# Interface mutations in a minibinder against molybdopterin synthase catalytic subunit 1

The target was molybdopterin synthase catalytic subunit 1 from Actinomycetes, a protein of molybdenum cofactor biosynthesis. The binder was an 80-residue minibinder.

Target sequence: MLRTSARVTDGSLRVDDMLAAVADPAVGGVGMFVGLVRDHDPAGPGSAVRWLEYSAHPTAEDTLAALVAEVAGAYDVLIARAEHRIGRLAVGDVAVTVAVGAAHRAPALDACRVLIDRIKSEVPIWKRQSFADGVTGWVGL

Starting binder sequence: GYTIEFDGQTLKATYFPDFNQAGYEVLILDAGDKEYLVLIKNKEAVALVIDGEGKHTIEPNGISKEDKEKLLKALEELKQ

Folding the sequences together gives this model.
Amino acid sequence: MLRTSARVTDGSLRVDDMLAAVADPAVGGVGMFVGLVRDHDPAGPGSAVRWLEYSAHPTAEDTLAALVAEVAGAYDVLIARAEHRIGRLAVGDVAVTVAVGAAHRAPALDACRVLIDRIKSEVPIWKRQSFADGVTGWVGL
Amino acid sequence: GYTIEFDGQTLKATYFPDFNQAGYEVLILDAGDKEYLVLIKNKEAVALVIDGEGKHTIEPNGISKEDKEKLLKALEELKQ
């Protein structure tokens, strides 16, 4: 039946592990999103980003898990998983991964898109940026 | 700026309504050498502390009744 899972972790996120987590003989298509730390934030003070630090409310993993189950349950999909990293991340690090496996590509891609959009708005995770000029500040998600 | 007494310290408090997320309202308390990210929902608070040695969490039951009242008052005043 539909299987869902989520993780909030201070360990590295690996795209290969995420793909394996949604693999199944019945899955013919996978929708995936990979969020990376990049060196520029258009909303920031203009200096290049040196690192990002994510902080999560203690309930963030439970909230993420409930959200994955809710969204996946609205689509014809078989497996869905989301992972978010917390702690200090460097440019190029994976901050978030979302994967949805389904028999066919359309529901997998549709659920994945909805899921990442809702994660960014509903999961209690915040970020703090350090910039190349040494300034540190909070920035919205 | 707005000043609050919290955790035995005098801190500068800033309210960030644009960062409200998942029903939490956000206060930043700045002590110079560390920051508190205070997350408030349903009159309960959690403080995430970030300093040079890392970060840790002050759970709701680790915040005194007096300190919680000060956080809630600061939030109400800053929202006005």

The site centered on two strand tryptophans of the target, Trp126 and Trp138, together with Arg128, the loop residues His57 and Pro58, and the stretch from Lys120 to Pro124, where a helix gave way to a loop. The starting binder met this surface with three strands and a loop carrying Phe19, Gln21, Ala22 and Tyr24.

All structures and effects on binding described here came from computation, not experiment. Each variant was built on and compared with the current lead, the best design up to that step.

## 1. Tyr24Ser and Ile50Glu

Modeling suggested that Tyr24Ser with Ile50Glu greatly loosened binding relative to the starting design, which remained the lead. Binder Tyr24 had hydrogen-bonded to target His57 and lain against Pro124 and Trp126, while binder Ile50 had contacted target Arg128 and Trp138. The variant could not be placed reliably on the target. Losing the aromatic ring, putting a charge beside a tryptophan, or both may have been responsible.

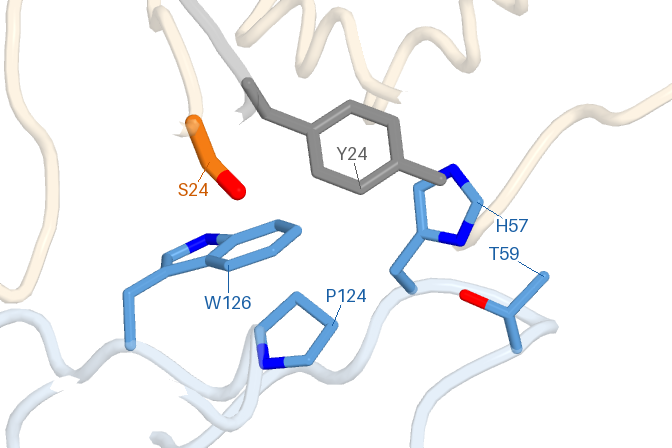
Binder Tyr24Ser, with the old side chain in gray, the new one in orange, and target His57, Thr59, Pro124 and Trp126 in blue. In every panel, a dashed line is a polar contact in that particular model; only those that persist from model to model count as bonds in the text.

## 2. Ile28Val and Thr57Lys

For Ile28Val with Thr57Lys, the predicted effect on binding was neutral, and the pair was not retained. Valine preserved the contact with target Trp138, and binder position 57 had no lasting target contact with either side chain. The hydrogen bond from binder Glu35 to target Trp138 disappeared without evident cost.

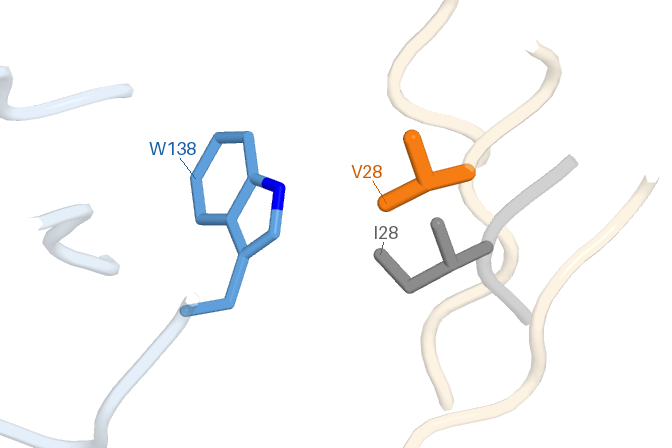
Binder Ile28Val beside target Trp138.

## 3. Ile28Val

Swapping in Ile28Val alone was expected to give an about equally good binder, so the lead was unchanged. Both side chains rested against target Trp138, suggesting that the extra carbon of isoleucine added little there.

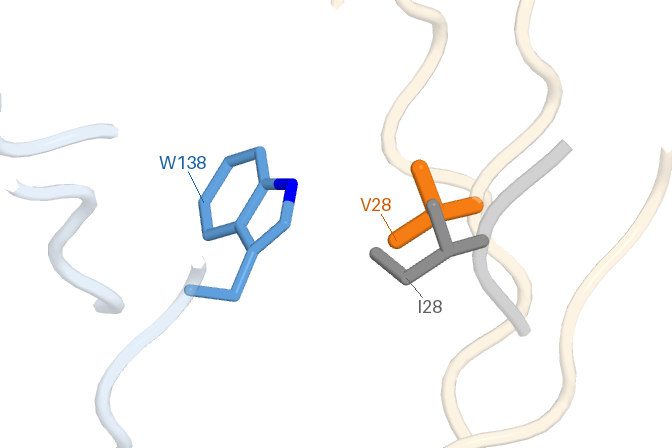
Close-up of binder Ile28Val with target Trp138.

## 4. Gln21Lys and Gly52Lys

The complex bearing Gln21Lys and Gly52Lys was predicted to be tighter, and this variant became the current lead. Binder Gln21 had hydrogen-bonded to the backbone of target Lys120 and Val123; lysine kept those bonds and also reached the backbone of Ile125. An ammonium group suits the exposed carbonyl oxygens typical of a helix end.

Binder Lys52 formed a backbone hydrogen bond to target Arg88, where glycine had made no consistent contact, and binder His56 came against target Glu53. The contributions of the two mutations were not separated.

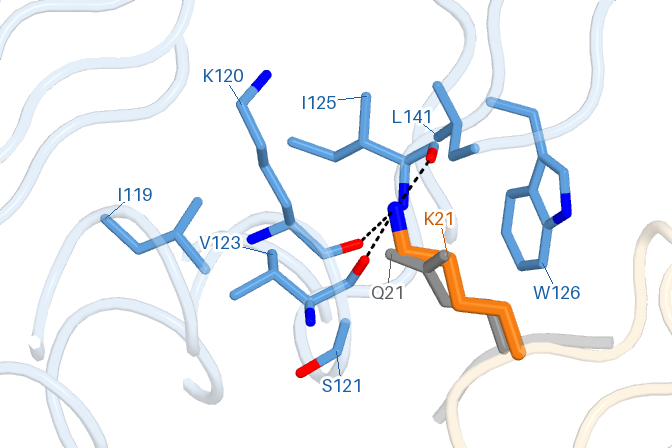
Binder Gln21Lys among target residues including Lys120, Ser121, Val123, Ile125 and Trp126.

## 5. Glu35Asp and Leu48Met

The modeled complex suggested that Glu35Asp with Leu48Met left binding essentially unchanged, and neither was kept. Although shorter than glutamate, aspartate maintained the salt bridge to target Arg128 and the hydrogen bond to Trp138. Methionine extended the leucine's contact with target Ser55 to Ala56. Binder Lys21 gained some packing and His56 lost some, with no net benefit.

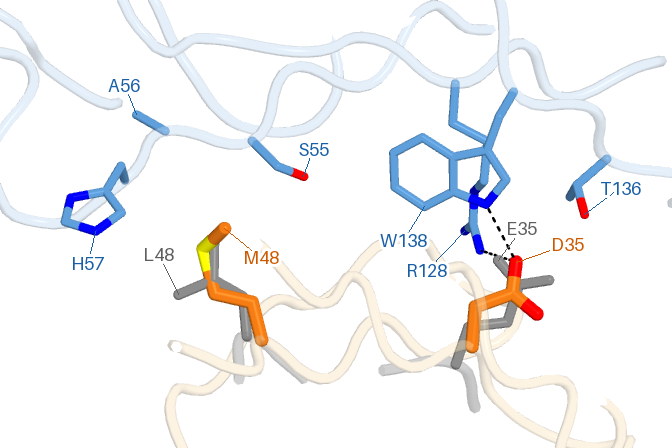
Binder Glu35Asp and Leu48Met near target Ser55, Ala56, Arg128 and Trp138.

## 6. Phe19Trp, Glu35Asp and Ile58Lys

The computed effect of Phe19Trp, Glu35Asp and Ile58Lys together was neutral for binding, leaving the lead in place. Tryptophan reproduced the phenylalanine's backbone hydrogen bond to target Trp126 and its contacts with Trp138, Val139 and Gly140, so the larger ring found no new partner. Aspartate again paired with target Arg128. Binder position 58 lost its contact with target Pro58, which this combination tolerated.

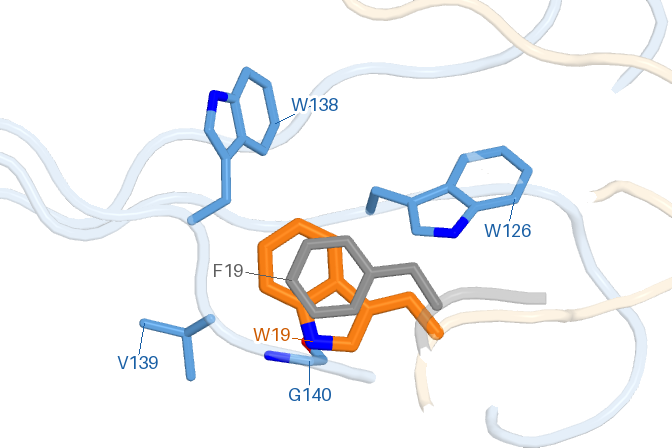
Binder Phe19Trp with target Trp126, Trp138, Val139 and Gly140.

## 7. Glu35Ser and Leu39Phe

Introducing Glu35Ser and Leu39Phe was expected to give a weaker binder, and the variant was set aside. Serine only grazed target Arg128, forfeiting both the salt bridge and the hydrogen bond to Trp138. Phenylalanine kept the leucine's contacts with target His57 and Trp126 and added Ala56, but binder Val46 and Ile50 lost contact with target His57 and Arg128, respectively. The missing charge or crowding by the ring could each explain the decline.

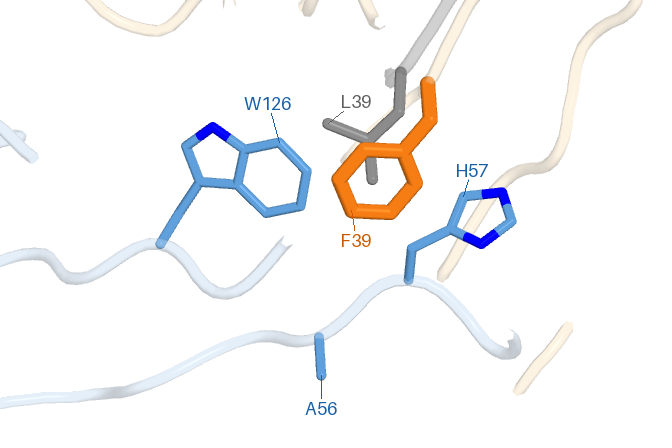
Binder Leu39Phe with target Ala56, His57 and Trp126.

## 8. Lys21Phe and Leu48Met

The complex bearing Lys21Phe and Leu48Met was predicted to be far looser than that of the current lead, which was retained. Phenylalanine lay against target Ser121, Val123, Pro124 and Trp126 but could not supply the lysine's hydrogen bonds to the target backbone. Binder position 48 shifted from target Ser55 to Ala56. Because Leu48Met had been tolerated in step 5, the lost bonds were a plausible cause, although neither mutation was tested alone.

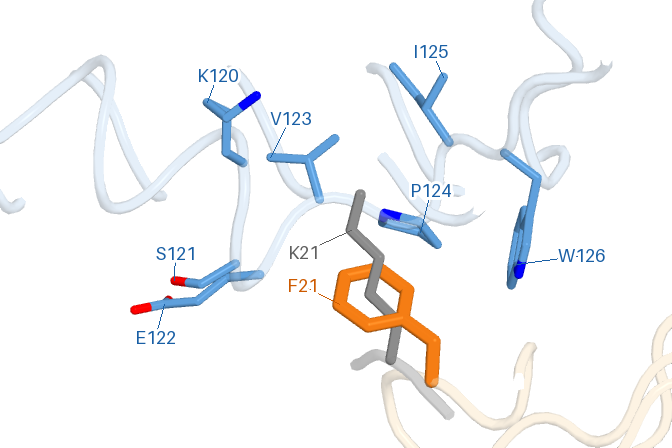
Binder Lys21Phe beside the target segment from Lys120 to Trp126.

## 9. Tyr24His and Val26Tyr

The model indicated that Tyr24His with Val26Tyr loosened binding, so the pair was dropped. Histidine kept the hydrogen bond to target His57 but no longer reached Pro124. The new tyrosine contacted target Trp126, as valine had, and also hydrogen-bonded to it. Meanwhile, binder Glu35 lost its bond to target Trp138, and binder Ile50 parted from target Arg128. The added hydrogen bond apparently did not offset these losses.

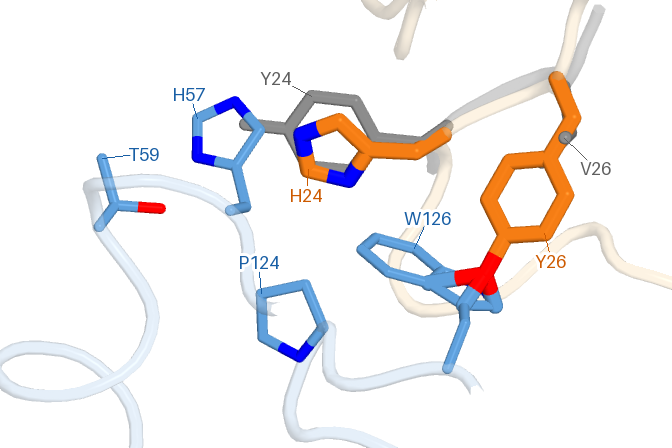
Binder Tyr24His and Val26Tyr with target His57, Thr59, Pro124 and Trp126.

## 10. Ala22Gln

For Ala22Gln, the predicted effect on binding was unfavorable, and alanine was kept. It had fitted against target Glu122 and Pro124, whereas glutamine contacted only Glu122. A small nonpolar group probably suited the proline ring better than a long, flexible amide did.

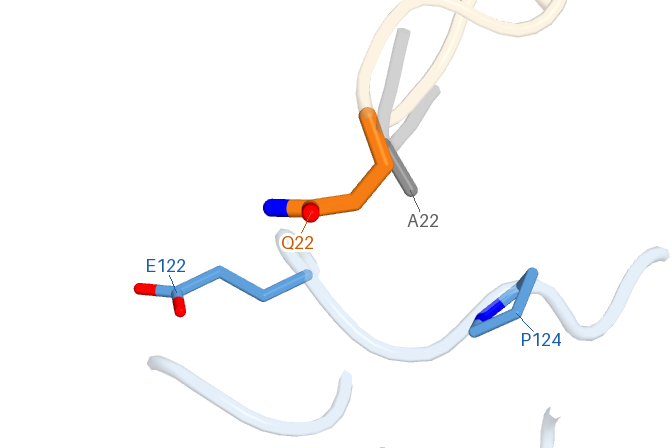
Binder Ala22Gln beside target Glu122 and Pro124.

## 11. Val46Met and Asp51Gln

Swapping in Val46Met and Asp51Gln was expected to leave a much weaker binder, and the lead stood. Binder Val46 had sat against target His57 and Pro58, while binder Asp51 had only brushed target Arg128. No trustworthy arrangement of the new complex emerged, so its contacts could not explain the result. Excess bulk at position 46 and loss of a negative charge near the arginine were both possible causes.

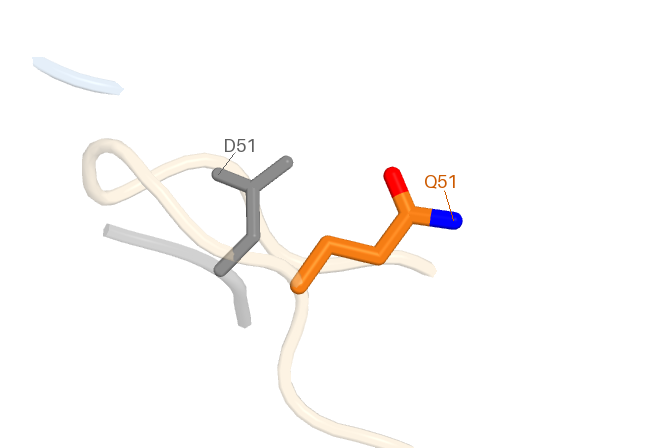
Binder Asp51Gln, with the variant overlaid on the earlier design's pose and no target residue near enough to be drawn.

## 12. Phe19Met

With Phe19Met, the complex was predicted to be tighter, and this variant became the current lead. Methionine retained the backbone hydrogen bond to target Trp126 and the contact with Trp138, while exchanging contacts with Val139 and Gly140 for packing against Trp126. The neighboring binder Asp18 gained a backbone-to-backbone hydrogen bond with target Leu141. The flexible side chain may have fitted the two tryptophans better than a rigid ring and allowed the backbones to pair.

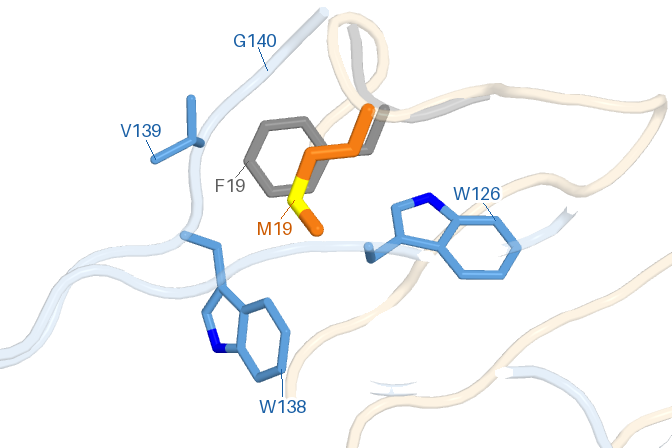
Binder Phe19Met with target Trp126, Trp138, Val139 and Gly140.

## 13. Tyr24Glu and Glu35Phe

Modeling suggested that Tyr24Glu with Glu35Phe severely loosened binding, and neither was carried forward. The mutations removed the ring that had covered target His57, Pro124 and Trp126, along with the carboxylate that had engaged Arg128 and Trp138. The variant's position on the target was uncertain. The result agreed with steps 1, 7 and 9, but the loss could not be assigned to either position.

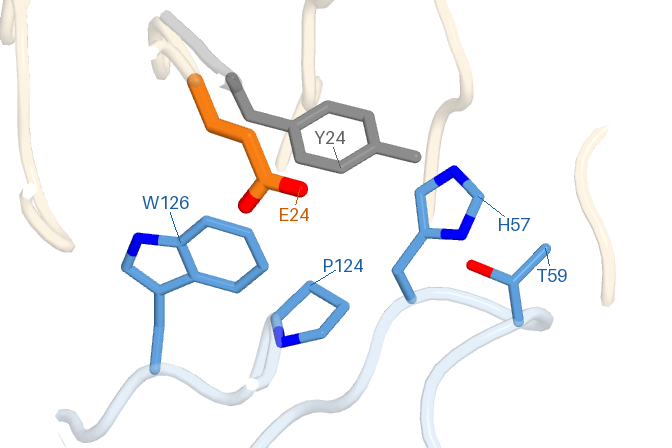
Binder Tyr24Glu, overlaid on the earlier design's pose, with target His57, Thr59, Pro124 and Trp126.

## 14. Leu37Lys

The computed effect of Leu37Lys on binding was strongly unfavorable, so leucine stayed. Lysine still contacted target Trp126 and Trp138 and added a hydrogen bond to Ser55. However, binder Asp18, Leu48 and Ile50 lost their respective interactions with target Leu141, Ser55 and Arg128. Burying a charge against the two tryptophans probably cost more than the new bond returned.

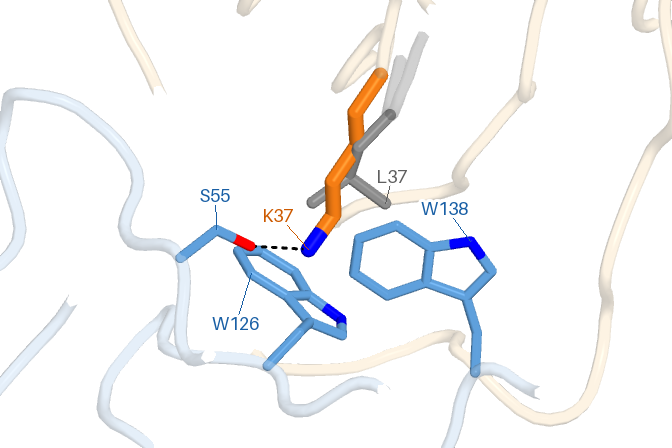
Binder Leu37Lys with target Ser55, Trp126 and Trp138.

## 15. Ile28Val, His56Thr and Ile58Val

Introducing Ile28Val, His56Thr and Ile58Val was expected to give a stronger binder, and all three entered the lead. Binder Val28 kept the contact with target Trp138, as it had when neutral in step 3. In the preceding lead, binder His56 had hydrogen-bonded to target Ser55 and the Tyr54 backbone and touched Gly87; threonine kept only the bond and packing with Ser55. Binder Val58 lightly touched target Pro58, where isoleucine had by then lacked a stable contact. These contacts did not clearly account for the gain.

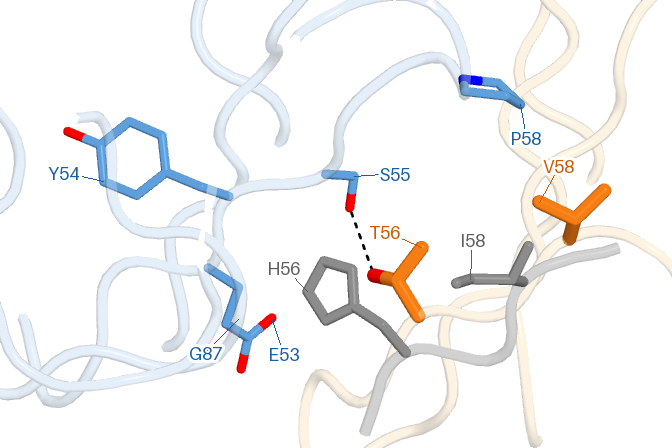
Binder His56Thr and Ile58Val with target Glu53, Tyr54, Ser55, Pro58 and Gly87.

## 16. Lys21Tyr and Leu48Ile

The complex bearing Lys21Tyr and Leu48Ile was predicted to be much looser, and the lead was unchanged. Tyrosine hydrogen-bonded to the backbone of target Val123 and Ile125 but lacked the lysine's charge and its bond to Lys120. Isoleucine kept the contact with target Ser55, whereas binder Thr56 disengaged from that residue and binder Asp18 lost its bond to target Leu141. As in step 8, a ring at position 21 may have been a poor substitute, but position 48 had changed both times.

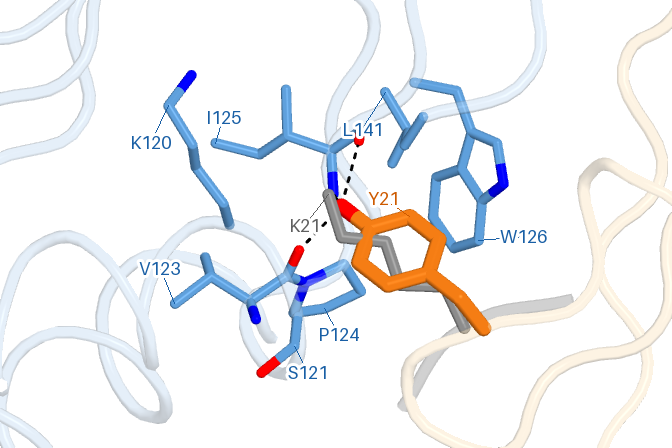
Binder Lys21Tyr among target residues including Lys120, Val123, Ile125, Trp126 and Leu141.

## 17. Phe16Met and Glu59Met

The modeled complex suggested that Phe16Met with Glu59Met tightened binding, and the variant became the current lead. Neither original loop residue had contacted the target consistently. Binder Met16 made only marginal contact with target Trp138, and binder Met59 remained unengaged, so direct contacts left the improvement unexplained.

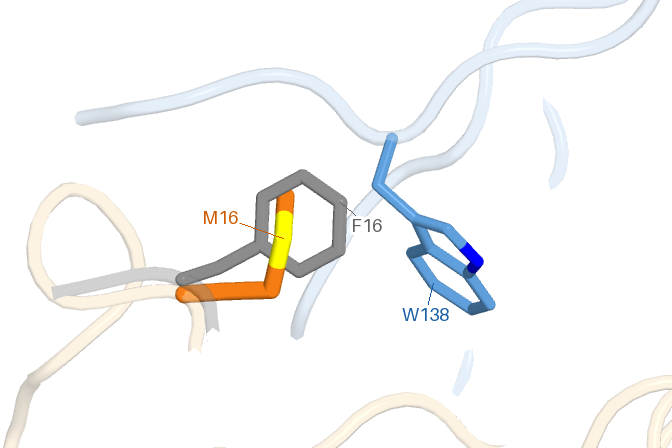
Binder Phe16Met near target Trp138.

## 18. Lys21Glu and Leu37Glu

For Lys21Glu with Leu37Glu, the predicted effect on binding was strongly unfavorable, and the pair was rejected. No reliable binding geometry was obtained. In the lead, binder Lys21 had donated hydrogen bonds to the target backbone, and binder Leu37 had rested against target Trp126 and Trp138. Glutamate probably suited neither site, since a carboxylate cannot donate to carbonyl oxygens and is costly to bury against aromatic rings.

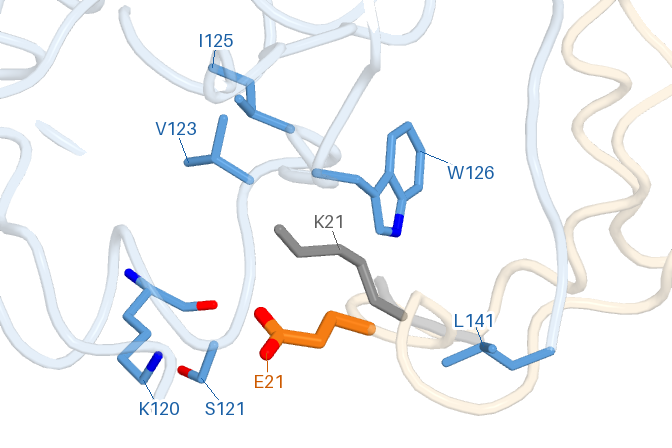
Binder Lys21Glu with target Lys120, Ser121, Val123, Ile125, Trp126 and Leu141.

## 19. Met16Gln, Met19Gln and Val26Pro

Swapping in Met16Gln, Met19Gln and Val26Pro was expected to weaken binding, and none was adopted. Binder position 16 remained at the fringe of target Trp138. Binder Gln19 kept the backbone hydrogen bond to target Trp126 but traded packing against both tryptophans for contact with Val139 and a bond to the Gly140 backbone. Proline scarcely reached target Trp126, and binder Asp18 and Lys21 lost their bonds to target Leu141 and Val123, respectively. Reduced nonpolar coverage and distortion of the strand by proline were both plausible explanations.

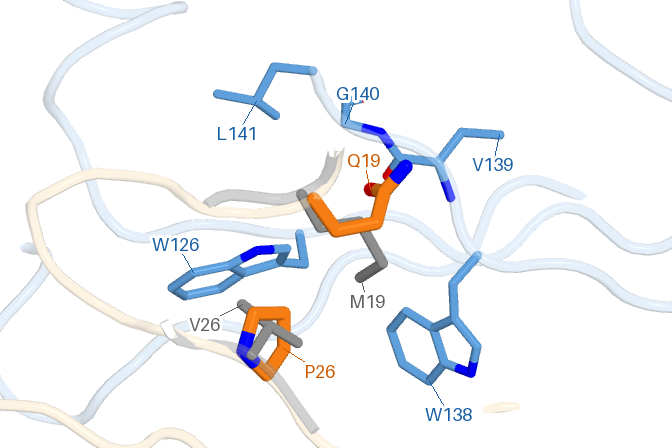
Binder Met19Gln and Val26Pro with target Trp126, Trp138, Val139, Gly140 and Leu141.

## Final design and preferences of the site

The best design overall came from step 17 and carried Phe16Met, Phe19Met, Gln21Lys, Ile28Val, Gly52Lys, His56Thr, Ile58Val and Glu59Met. It was predicted to bind far better than the starting design, and its interface was modeled with confidence.

Final binder sequence: GYTIEFDGQTLKATYMPDMNKAGYEVLVLDAGDKEYLVLIKNKEAVALVIDKEGKTTVMPNGISKEDKEKLLKALEELKQ

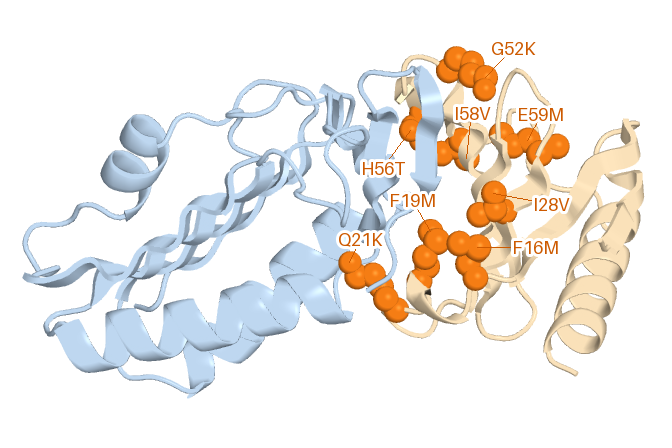
The final complex, with the target in pale blue, the binder in pale orange, and side chains that differ from the start as orange spheres.

The predictions favored a nonpolar surface over target Trp126 and Trp138, formed by binder Met19, Val26, Val28, Leu37 and Ile50. Single mutations supported methionine over phenylalanine at position 19, leucine over lysine at 37, and either valine or isoleucine at 28. A small alanine at 22 suited target Pro124, while binder Tyr24, Leu39 and Val46 surrounded target His57.

The favored polar contacts, inferred from combined mutations, were a lysine at binder position 21 directed at the backbone of target Lys120, Val123 and Ile125, and glutamate or aspartate at binder position 35 opposite target Arg128. Binder Thr56 bonded to target Ser55, and the binder backbone bonded to target Leu141 through position 18, Arg128 through 51, and Arg88 through 52 and 53.

The predictions disfavored a charge at binder position 37 and a long polar side chain at 22. They also disfavored combinations that put an aromatic or acidic residue at 21, replaced Tyr24, removed the acid at 35, lengthened Val46 or placed proline in the strand at 26. An added hydrogen bond gave no predicted advantage in variants that disturbed the nonpolar cover of the two tryptophans.